# Side-chain replacements in a minibinder against GldH

The starting design was an 85-residue minibinder modelled against the gliding motility lipoprotein GldH from Flavobacteriaceae. All structures and effects described here were predicted by computation and evaluated at the interface, not measured.

Target sequence: MITNNKRNLFKFVALSTVMAFTACTTTDFFNEYKSLPDGWKKSEPTVFDFESLDTITKHDAYINIRTKSDYPYSNLFLIVKMFPPEGVATVDTLQYQMANADGTMLGTGFTDVKEHKLIWRKKVVFKKQGVYKIEVEHAMRKVNEVKGDAVLNGITEIGLQVQ

Starting binder sequence: EEEFEPEMDPERKQRLLRELEKVKDEKDPYKRAKKAIKVGEEVGLEPLGEQIMDPSYLFFRDKETGELLLIFIDKNGNAKPYRLD

Co-folded model of the target and the binder:
């Protein structure tokens, strides 16, 4: 009699613990930021790693950008590479408007730092179990230059947010 | 330079270059950029973005190779394709 009650209590406690941990993380599957205190070097893509063991859940994924008022462009061009745990890497090219036509920065915030939540993929499924690597690099260029900017200033942080 | 050379098939590249020479006749930078986008599409380049934000820098994905390309148009209207670094 006591053994049955203890087994059911273990199952209830284990289920509750799993649900509590899941509830504590349900706002985001992954959410990390990287600081760019010395500007964003084109030769040094920003890297995010996460593990996925769930092969059926659909996620919305964002590149989050924090800009200062000295960001010198009205747009942002990004190259995002995804390296799955196995199989072929994918490459996405993304272009975002960062400022209004009058030059005022888009994004949210009351300070000179604005946050931009930029869609990368909607309803993406991580079909392979294991570690995914995401590389994010800028593709910005100065006026009349073909070569990309070696260092892009005015972005203080880059985040990967997977809901 | 060679490090910026597109991987595009030589026949497609020559056709692209010939048609890009024709956009030089358009002196308005935005109209010229729109013509260059059309030329790129005719040779299988998919333009990136919905509007022209800078008429000197036109970004594409080559639908045949998957390569990312830049068509740079200088102030004199000379348009040339480059591999995106």
């Amino acid at each position: 009699m006591i053994t049955n009650n203890k087994r059911n209590l273990f199952k209830f406690v284990a289920l509750s613990t799993v649900m509590a941990f899941t509830a504590c993380t349900t706002t985001d599957f992954f959410n990390e930021y990287k600081s760019l205190p010395d500007g964003w070097k084109k030769s040094e893509p920003t890297v995010f790693d996460f593990e996925s063991l769930d092969t059926i859940t659909k996620h919305d994924a964002y590149i989050n950008i924090r800009t200062k008022s000295d960001y010198p462009y009205s747009n942002l061009f990004l190259i995002v590479k995804m390296f799955p745990p196995e199989g072929v890497a994918t490459v996405d090219t993304l272009q975002y408007q960062m400022a209004n036509a009058d030059g005022t920065m888009l994004g949210t915030g009351f300070t000179d730092v604005k946050e931009h939540k930029l869609i990368w993929r909607k309803k993406v499924v991580f079909k392979k179990q294991g570690v995914y690597k995401i590389e994010v690099e800028h593709a910005m260029r100065k006026v009349n230059e073909v070569k990309g900017d070696a260092v892009l200033n005015g972005i203080t942080e880059i985040g990967l947010q997977v809901q | 330079e060679e490090e910026f050379e597109p991987e595009m098939d030589p026949e497609r590249k020559q056709r692209l270059l010939r048609e890009l020479e024709k956009v030089k006749d358009e002196k308005d930078p935005y109209k010229r950029a729109k013509k260059a986008i059309k030329v790129g599409e005719e040779v299988g380049l998919e333009p990136l973005g919905e509007q022209i934000m800078d008429p000197s820098y036109l970004f594409f994905r080559d639908k045949e190779t998957g390569e990312l390309l830049l068509i740079f148009i200088d102030k004199n209207g000379n348009a040339k394709p480059y591999r995106l670094d």

The binder lay across several target strands and an adjoining loop. Its Leu48, Met53, Phe59, Leu68 and Leu84 covered a strand surface formed by the target's Phe77, Ile79, Thr93, Gln95 and Gln97. Its Phe4, Tyr57, Leu70, Phe72, Tyr82 and Asp85 met the target loop running from Arg141 to Gly148.

Round 1. The binder received Leu48Ile, Tyr57Phe and Asp85Arg together. Leu48 had touched the target's Thr93, Tyr57 had hydrogen-bonded to the target loop's backbone, and Asp85 had formed a salt bridge with its Arg141. The variant ranked far lower and was discarded. It had no reliable placement on the target. Removing a hydroxyl and reversing a charge could both have hurt, but their effects could not be separated.

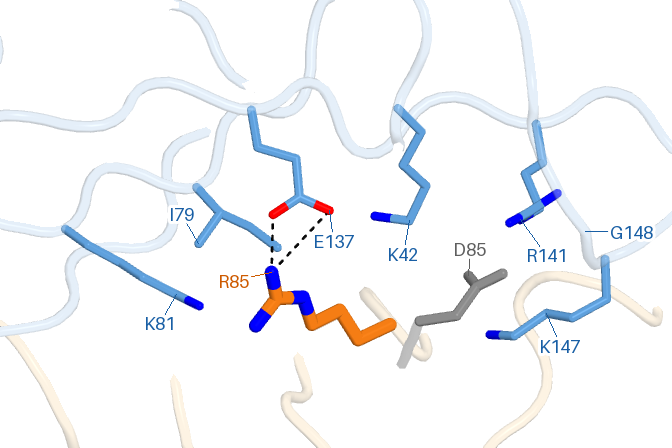
Asp85Arg near the target's Lys42, Arg141 and Lys147, with the old side chain gray, the new one orange and target residues blue. In every panel, a dashed line is a polar contact in that particular model; some don't hold up in repeat predictions, and the text doesn't count them.

Round 2. Leu48Val shortened the binder loop residue resting on the target's Thr93. The modelled interaction was about as strong as before, and leucine stayed. Valine reached both Asp92 and Thr93, suggesting that this contact did not need leucine's length.

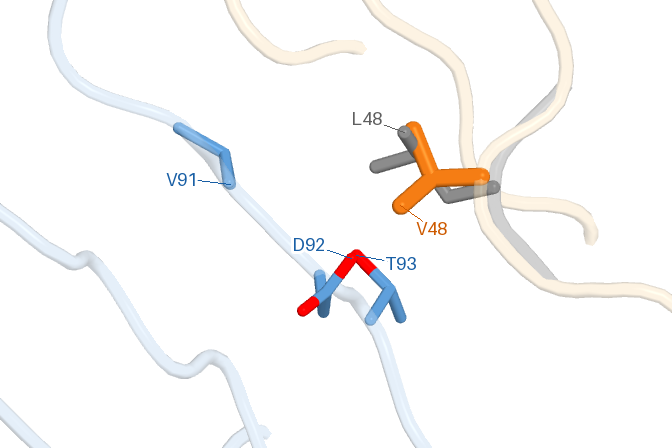
Leu48Val beside the target's Val91, Asp92 and Thr93, with the old binder laid onto the new pose.

Round 3. Tyr82Leu removed an aromatic ring from the binder's fourth strand, where it had lain against the target's Val146. This was predicted to weaken binding greatly, so tyrosine was retained. No dependable pose emerged. Leucine may have been unable to reproduce the ring's broad packing surface.

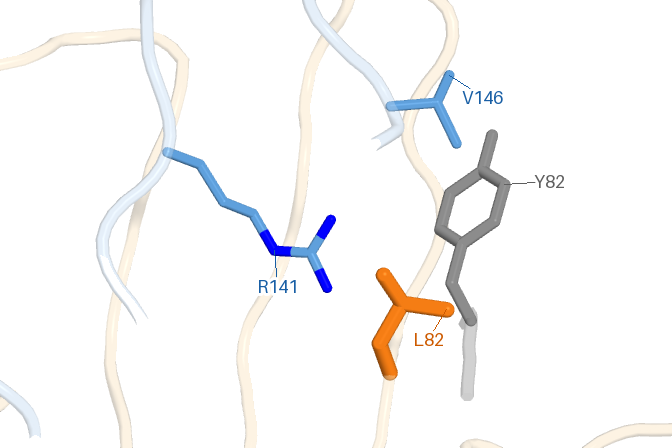
Tyr82Leu with the target's Arg141 and Val146.

Round 4. Phe72Leu replaced a ring on the third strand that had touched the target's Asn144 and Val146. The variant ranked higher and became the working design. Leu72 touched only Asn144, while the binder's Leu70 moved from Val146 to Arg141, its Leu68 gained Val91 and its Leu84 gained Ile79. A smaller nonpolar side chain perhaps let the surrounding surface settle more closely.

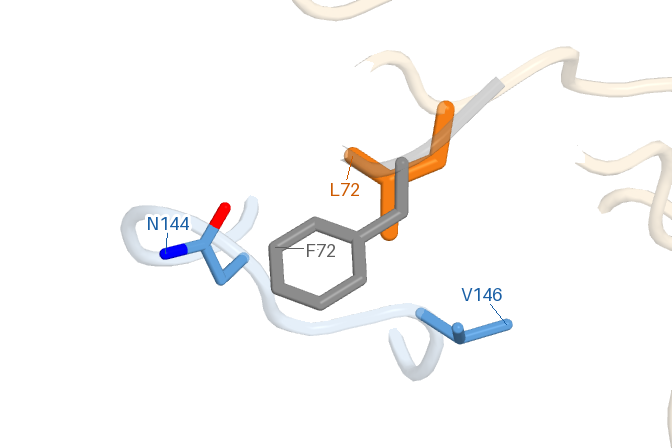
Phe72Leu with the target's Asn144 and Val146.

Round 5. Leu48Lys introduced a positive charge where leucine now both packed against the target's Thr93 and bonded to it through the binder backbone. Predicted affinity was essentially unchanged, and the replacement was not kept. Lysine lost the hydrogen bond but preserved the packing, probably through its hydrocarbon stem.

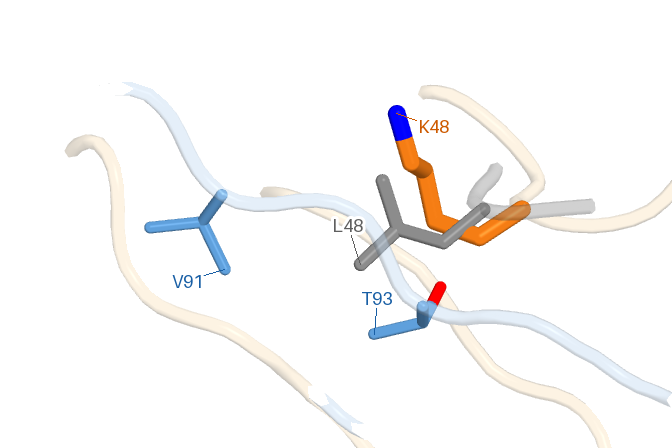
Leu48Lys near the target's Val91 and Thr93.

Round 6. Leu48Asn put a short amide in place of the same leucine beside the target's Thr93. The modelled interaction got stronger, and Asn48 joined the working design. Its side chain hydrogen-bonded to the Thr93 backbone while still packing there, and the binder's Phe59 gained contact with the target's Ala139. Asparagine seemed well sized to satisfy an exposed backbone group on the strand.

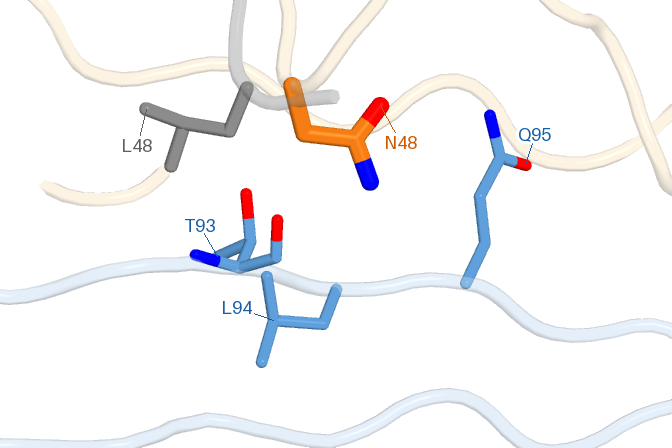
Leu48Asn alongside the target's Thr93, Leu94 and Gln95.

Round 7. Leu72Asn made the same substitution at the binder residue touching the target's Asn144. The variant was expected to be a weaker binder and was set aside. Asn72 made no lasting contact with the target. Despite its polar neighbor, this position apparently needed nonpolar packing.

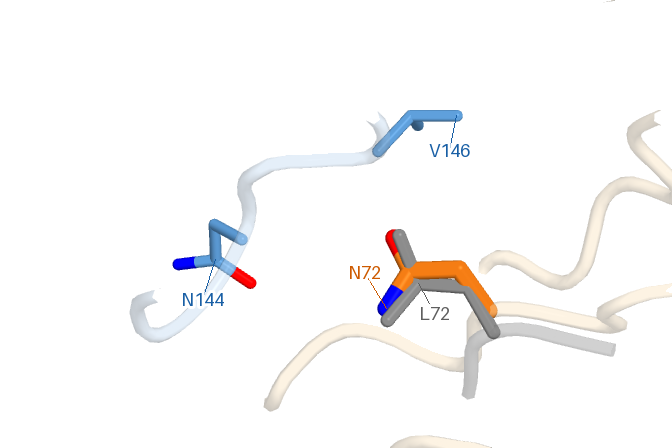
Leu72Asn with the target's Asn144 and Val146.

Round 8. Met53Gln altered a binder loop residue that lay over the target's Phe77, Gln95, Tyr96 and Gln97 and bonded to Gln95 through its backbone. The ranking hardly moved, so methionine remained. Glutamine preserved these contacts and added a hydrogen bond to the Gln97 backbone, a gain possibly offset by the cost of stripping water from the amide.

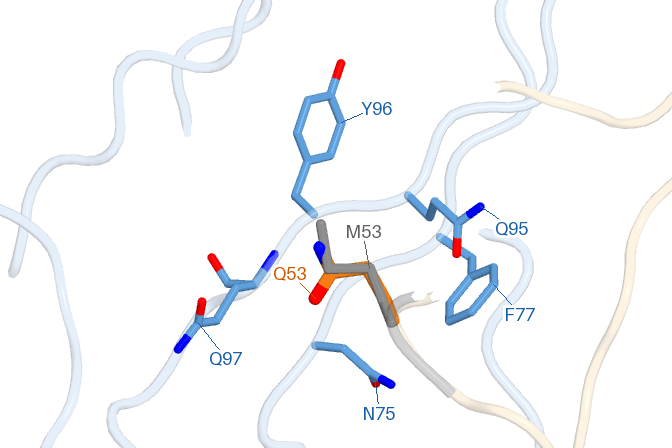
Met53Gln among the target's Asn75, Phe77, Gln95, Tyr96 and Gln97.

Round 9. Asp85Arg was tested alone. The binder's terminal aspartate had touched the target's Lys42 and Lys147, paired with Arg141 and bonded to the Gly148 backbone. The replacement was expected to reduce affinity and was rejected. Arg85 made only main-chain hydrogen bonds, to Lys42 and Arg141. The salt bridge was gone, and a positive side chain probably suited this basic patch poorly.

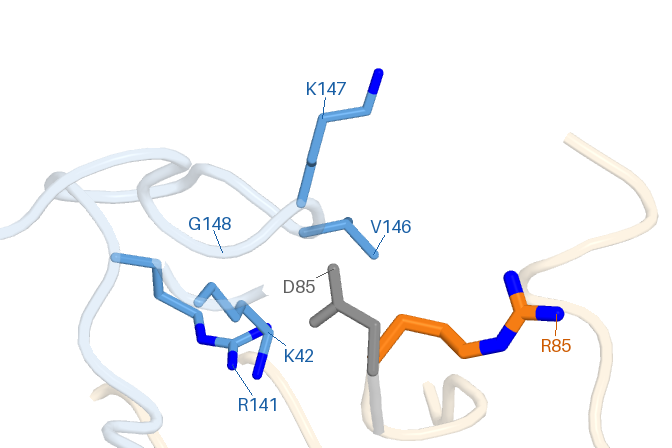
Asp85Arg with the target's Lys42, Arg141, Lys147 and Gly148.

Round 10. Asp85Tyr exchanged that same partner of the target's Arg141 for a neutral ring. The modelled interaction became much weaker, and aspartate stayed. The complex could not be predicted with confidence. Together with the arginine result, this suggested that avoiding repulsion was not enough and that the site favored a small acid.

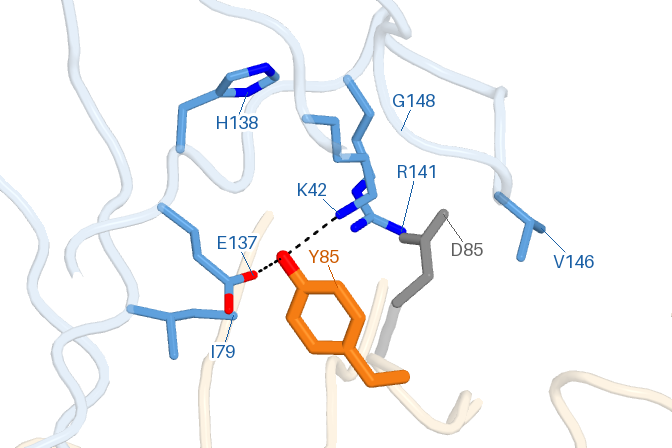
Asp85Tyr near the target's Lys42, Ile79, Arg141 and Gly148.

Round 11. Leu68Lys placed a charge on the binder's third strand, where leucine had nestled against the target's Ile79, Val91 and Thr93. The variant ranked far lower and was dropped. Its docking was uncertain, but burying a charge against this largely nonpolar patch would plausibly be costly.

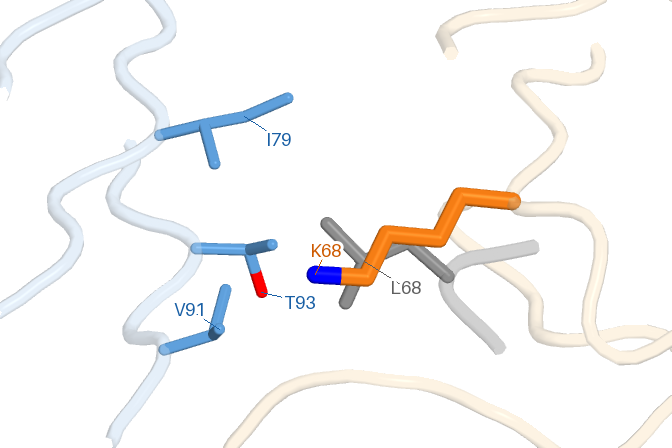
Leu68Lys with the target's Ile79, Val91 and Thr93.

Round 12. Leu70Ser trimmed the binder side chain that packed against the target's Arg141. A large loss of affinity was predicted, and leucine was kept. Ser70 made no steady contact, and the binder's Tyr57 shifted, losing its bonds to the backbone of the target's Lys142 and Asn144. Leucine had probably supported this region by covering the arginine's hydrocarbon stem.

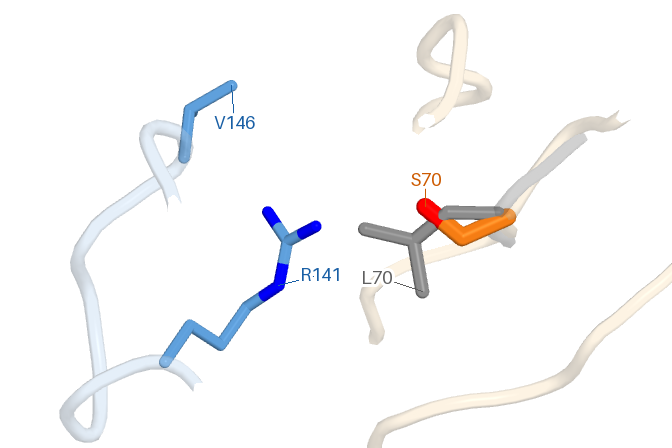
Leu70Ser with the target's Arg141 and Val146.

Round 13. Leu70Asn set a polar residue nearer leucine's size against the target's Arg141. It was expected to be a much weaker binder, leaving the working design unchanged. No trustworthy pose was found. Since both polar replacements fared badly, nonpolar character seemed to matter here.

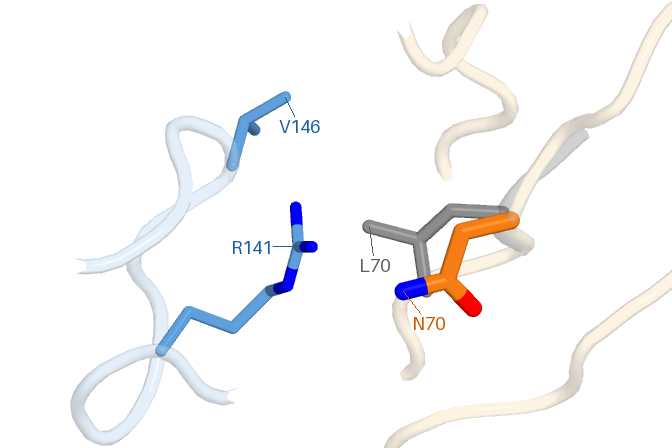
Leu70Asn near the target's Arg141 and Val146, with the variant laid onto the earlier design's pose.

Round 14. Tyr57Pro changed a second-strand residue that had packed against the target's Arg141 and Val143 and bonded to the backbone of Lys142, Asn144 and Glu145. The replacement was predicted to weaken binding and was not adopted. Pro57 touched only the target's Phe77. Proline could offer the loop no side-chain hydrogen bond, and may also have strained the binder's strand.

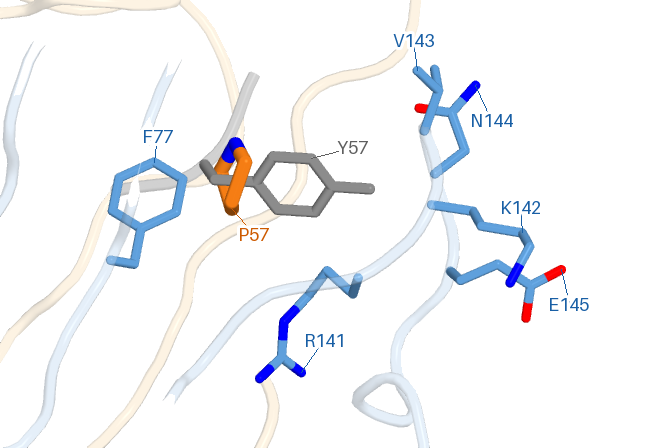
Tyr57Pro with the target's Phe77 and loop residues Arg141 to Glu145.

Round 15. Asn48Glu put a longer, acidic side chain in place of the amide bonded to the target's Thr93 backbone. The variant ranked lower, so asparagine stayed. Glu48 still touched Thr93 but lost the hydrogen bond, and the binder's Gln51 lost its bond to the target's Gln95. A carboxylate cannot donate a hydrogen bond as an amide can, which may explain the difference.

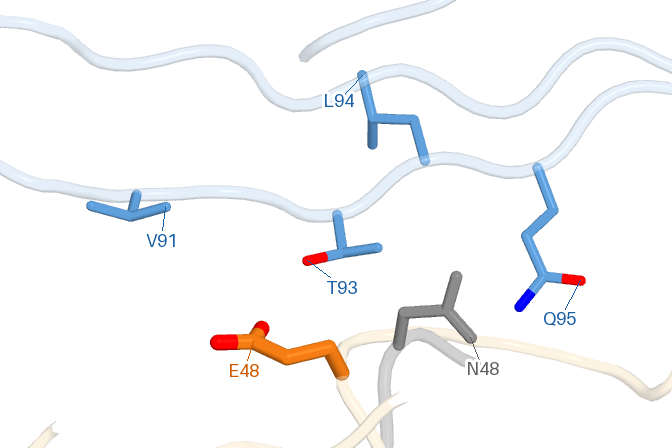
Asn48Glu beside the target's Val91, Thr93, Leu94 and Gln95.

Round 16. Glu41Lys, Met53Leu and Tyr57Gln were made together. Glu41, on the binder's second helix, had no regular target contact; Met53 covered the target's Phe77 and Gln95 to Gln97; and Tyr57 bonded to the target loop's backbone. The combination was expected to enhance affinity, and all three were carried forward. Lys41 made no steady contact either, while Leu53 kept the packing from Gln95 to Gln97. Gln57 gave up the backbone bonds but touched Phe77 and both packed against and hydrogen-bonded to Arg141. The binder's Leu72 also gained the target's Val146. The new bond may have helped, although no single replacement could be credited.

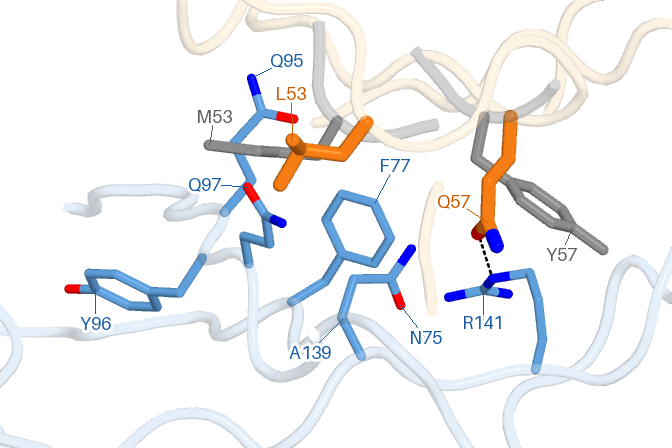
Tyr57Gln and Met53Leu with the target's Phe77, Gln95, Tyr96, Gln97 and Arg141.

The resulting design, carrying Glu41Lys, Leu48Asn, Met53Leu, Tyr57Gln and Phe72Leu, was the best overall. It ranked far higher than the start, and its interface was predicted with confidence.

Final binder sequence: EEEFEPEMDPERKQRLLRELEKVKDEKDPYKRAKKAIKVGKEVGLEPNGEQILDPSQLFFRDKETGELLLILIDKNGNAKPYRLD

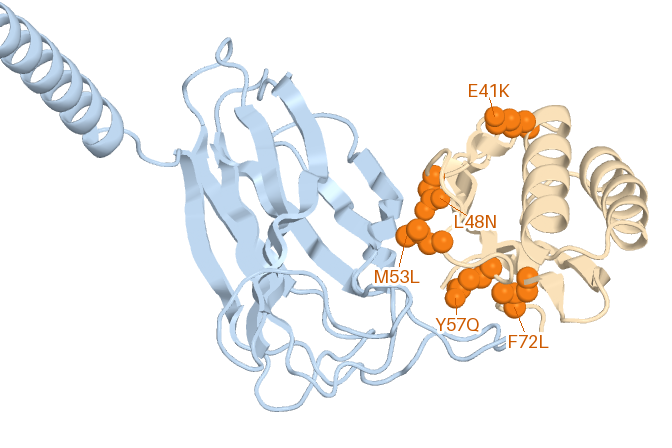
The final complex, with the target pale blue, the binder pale orange and side chains that differ from the start as orange spheres.

For this target, the predictions favored nonpolar packing bordered by well-placed polar groups. The binder's packing came from Leu68 against the target's Ile79, Val91 and Thr93, Leu70 against Arg141, and Tyr82 against Val146. At binder position 72, leucine was preferred to both phenylalanine and asparagine. A small acid at position 85 suited the target's basic patch of Lys42, Arg141 and Lys147.

Asparagine was favored at binder position 48, although its hydrogen bond to the target's Thr93 was not evident in the final model. Position 53 tolerated polar and nonpolar side chains, and both tyrosine and glutamine at 57 offered hydrogen bonds to the target loop. The predictions argued against a charge at 68, polar residues at 70 or 72, proline at 57, glutamate in place of Asn48, and giving up either the ring at 82 or the acid at 85.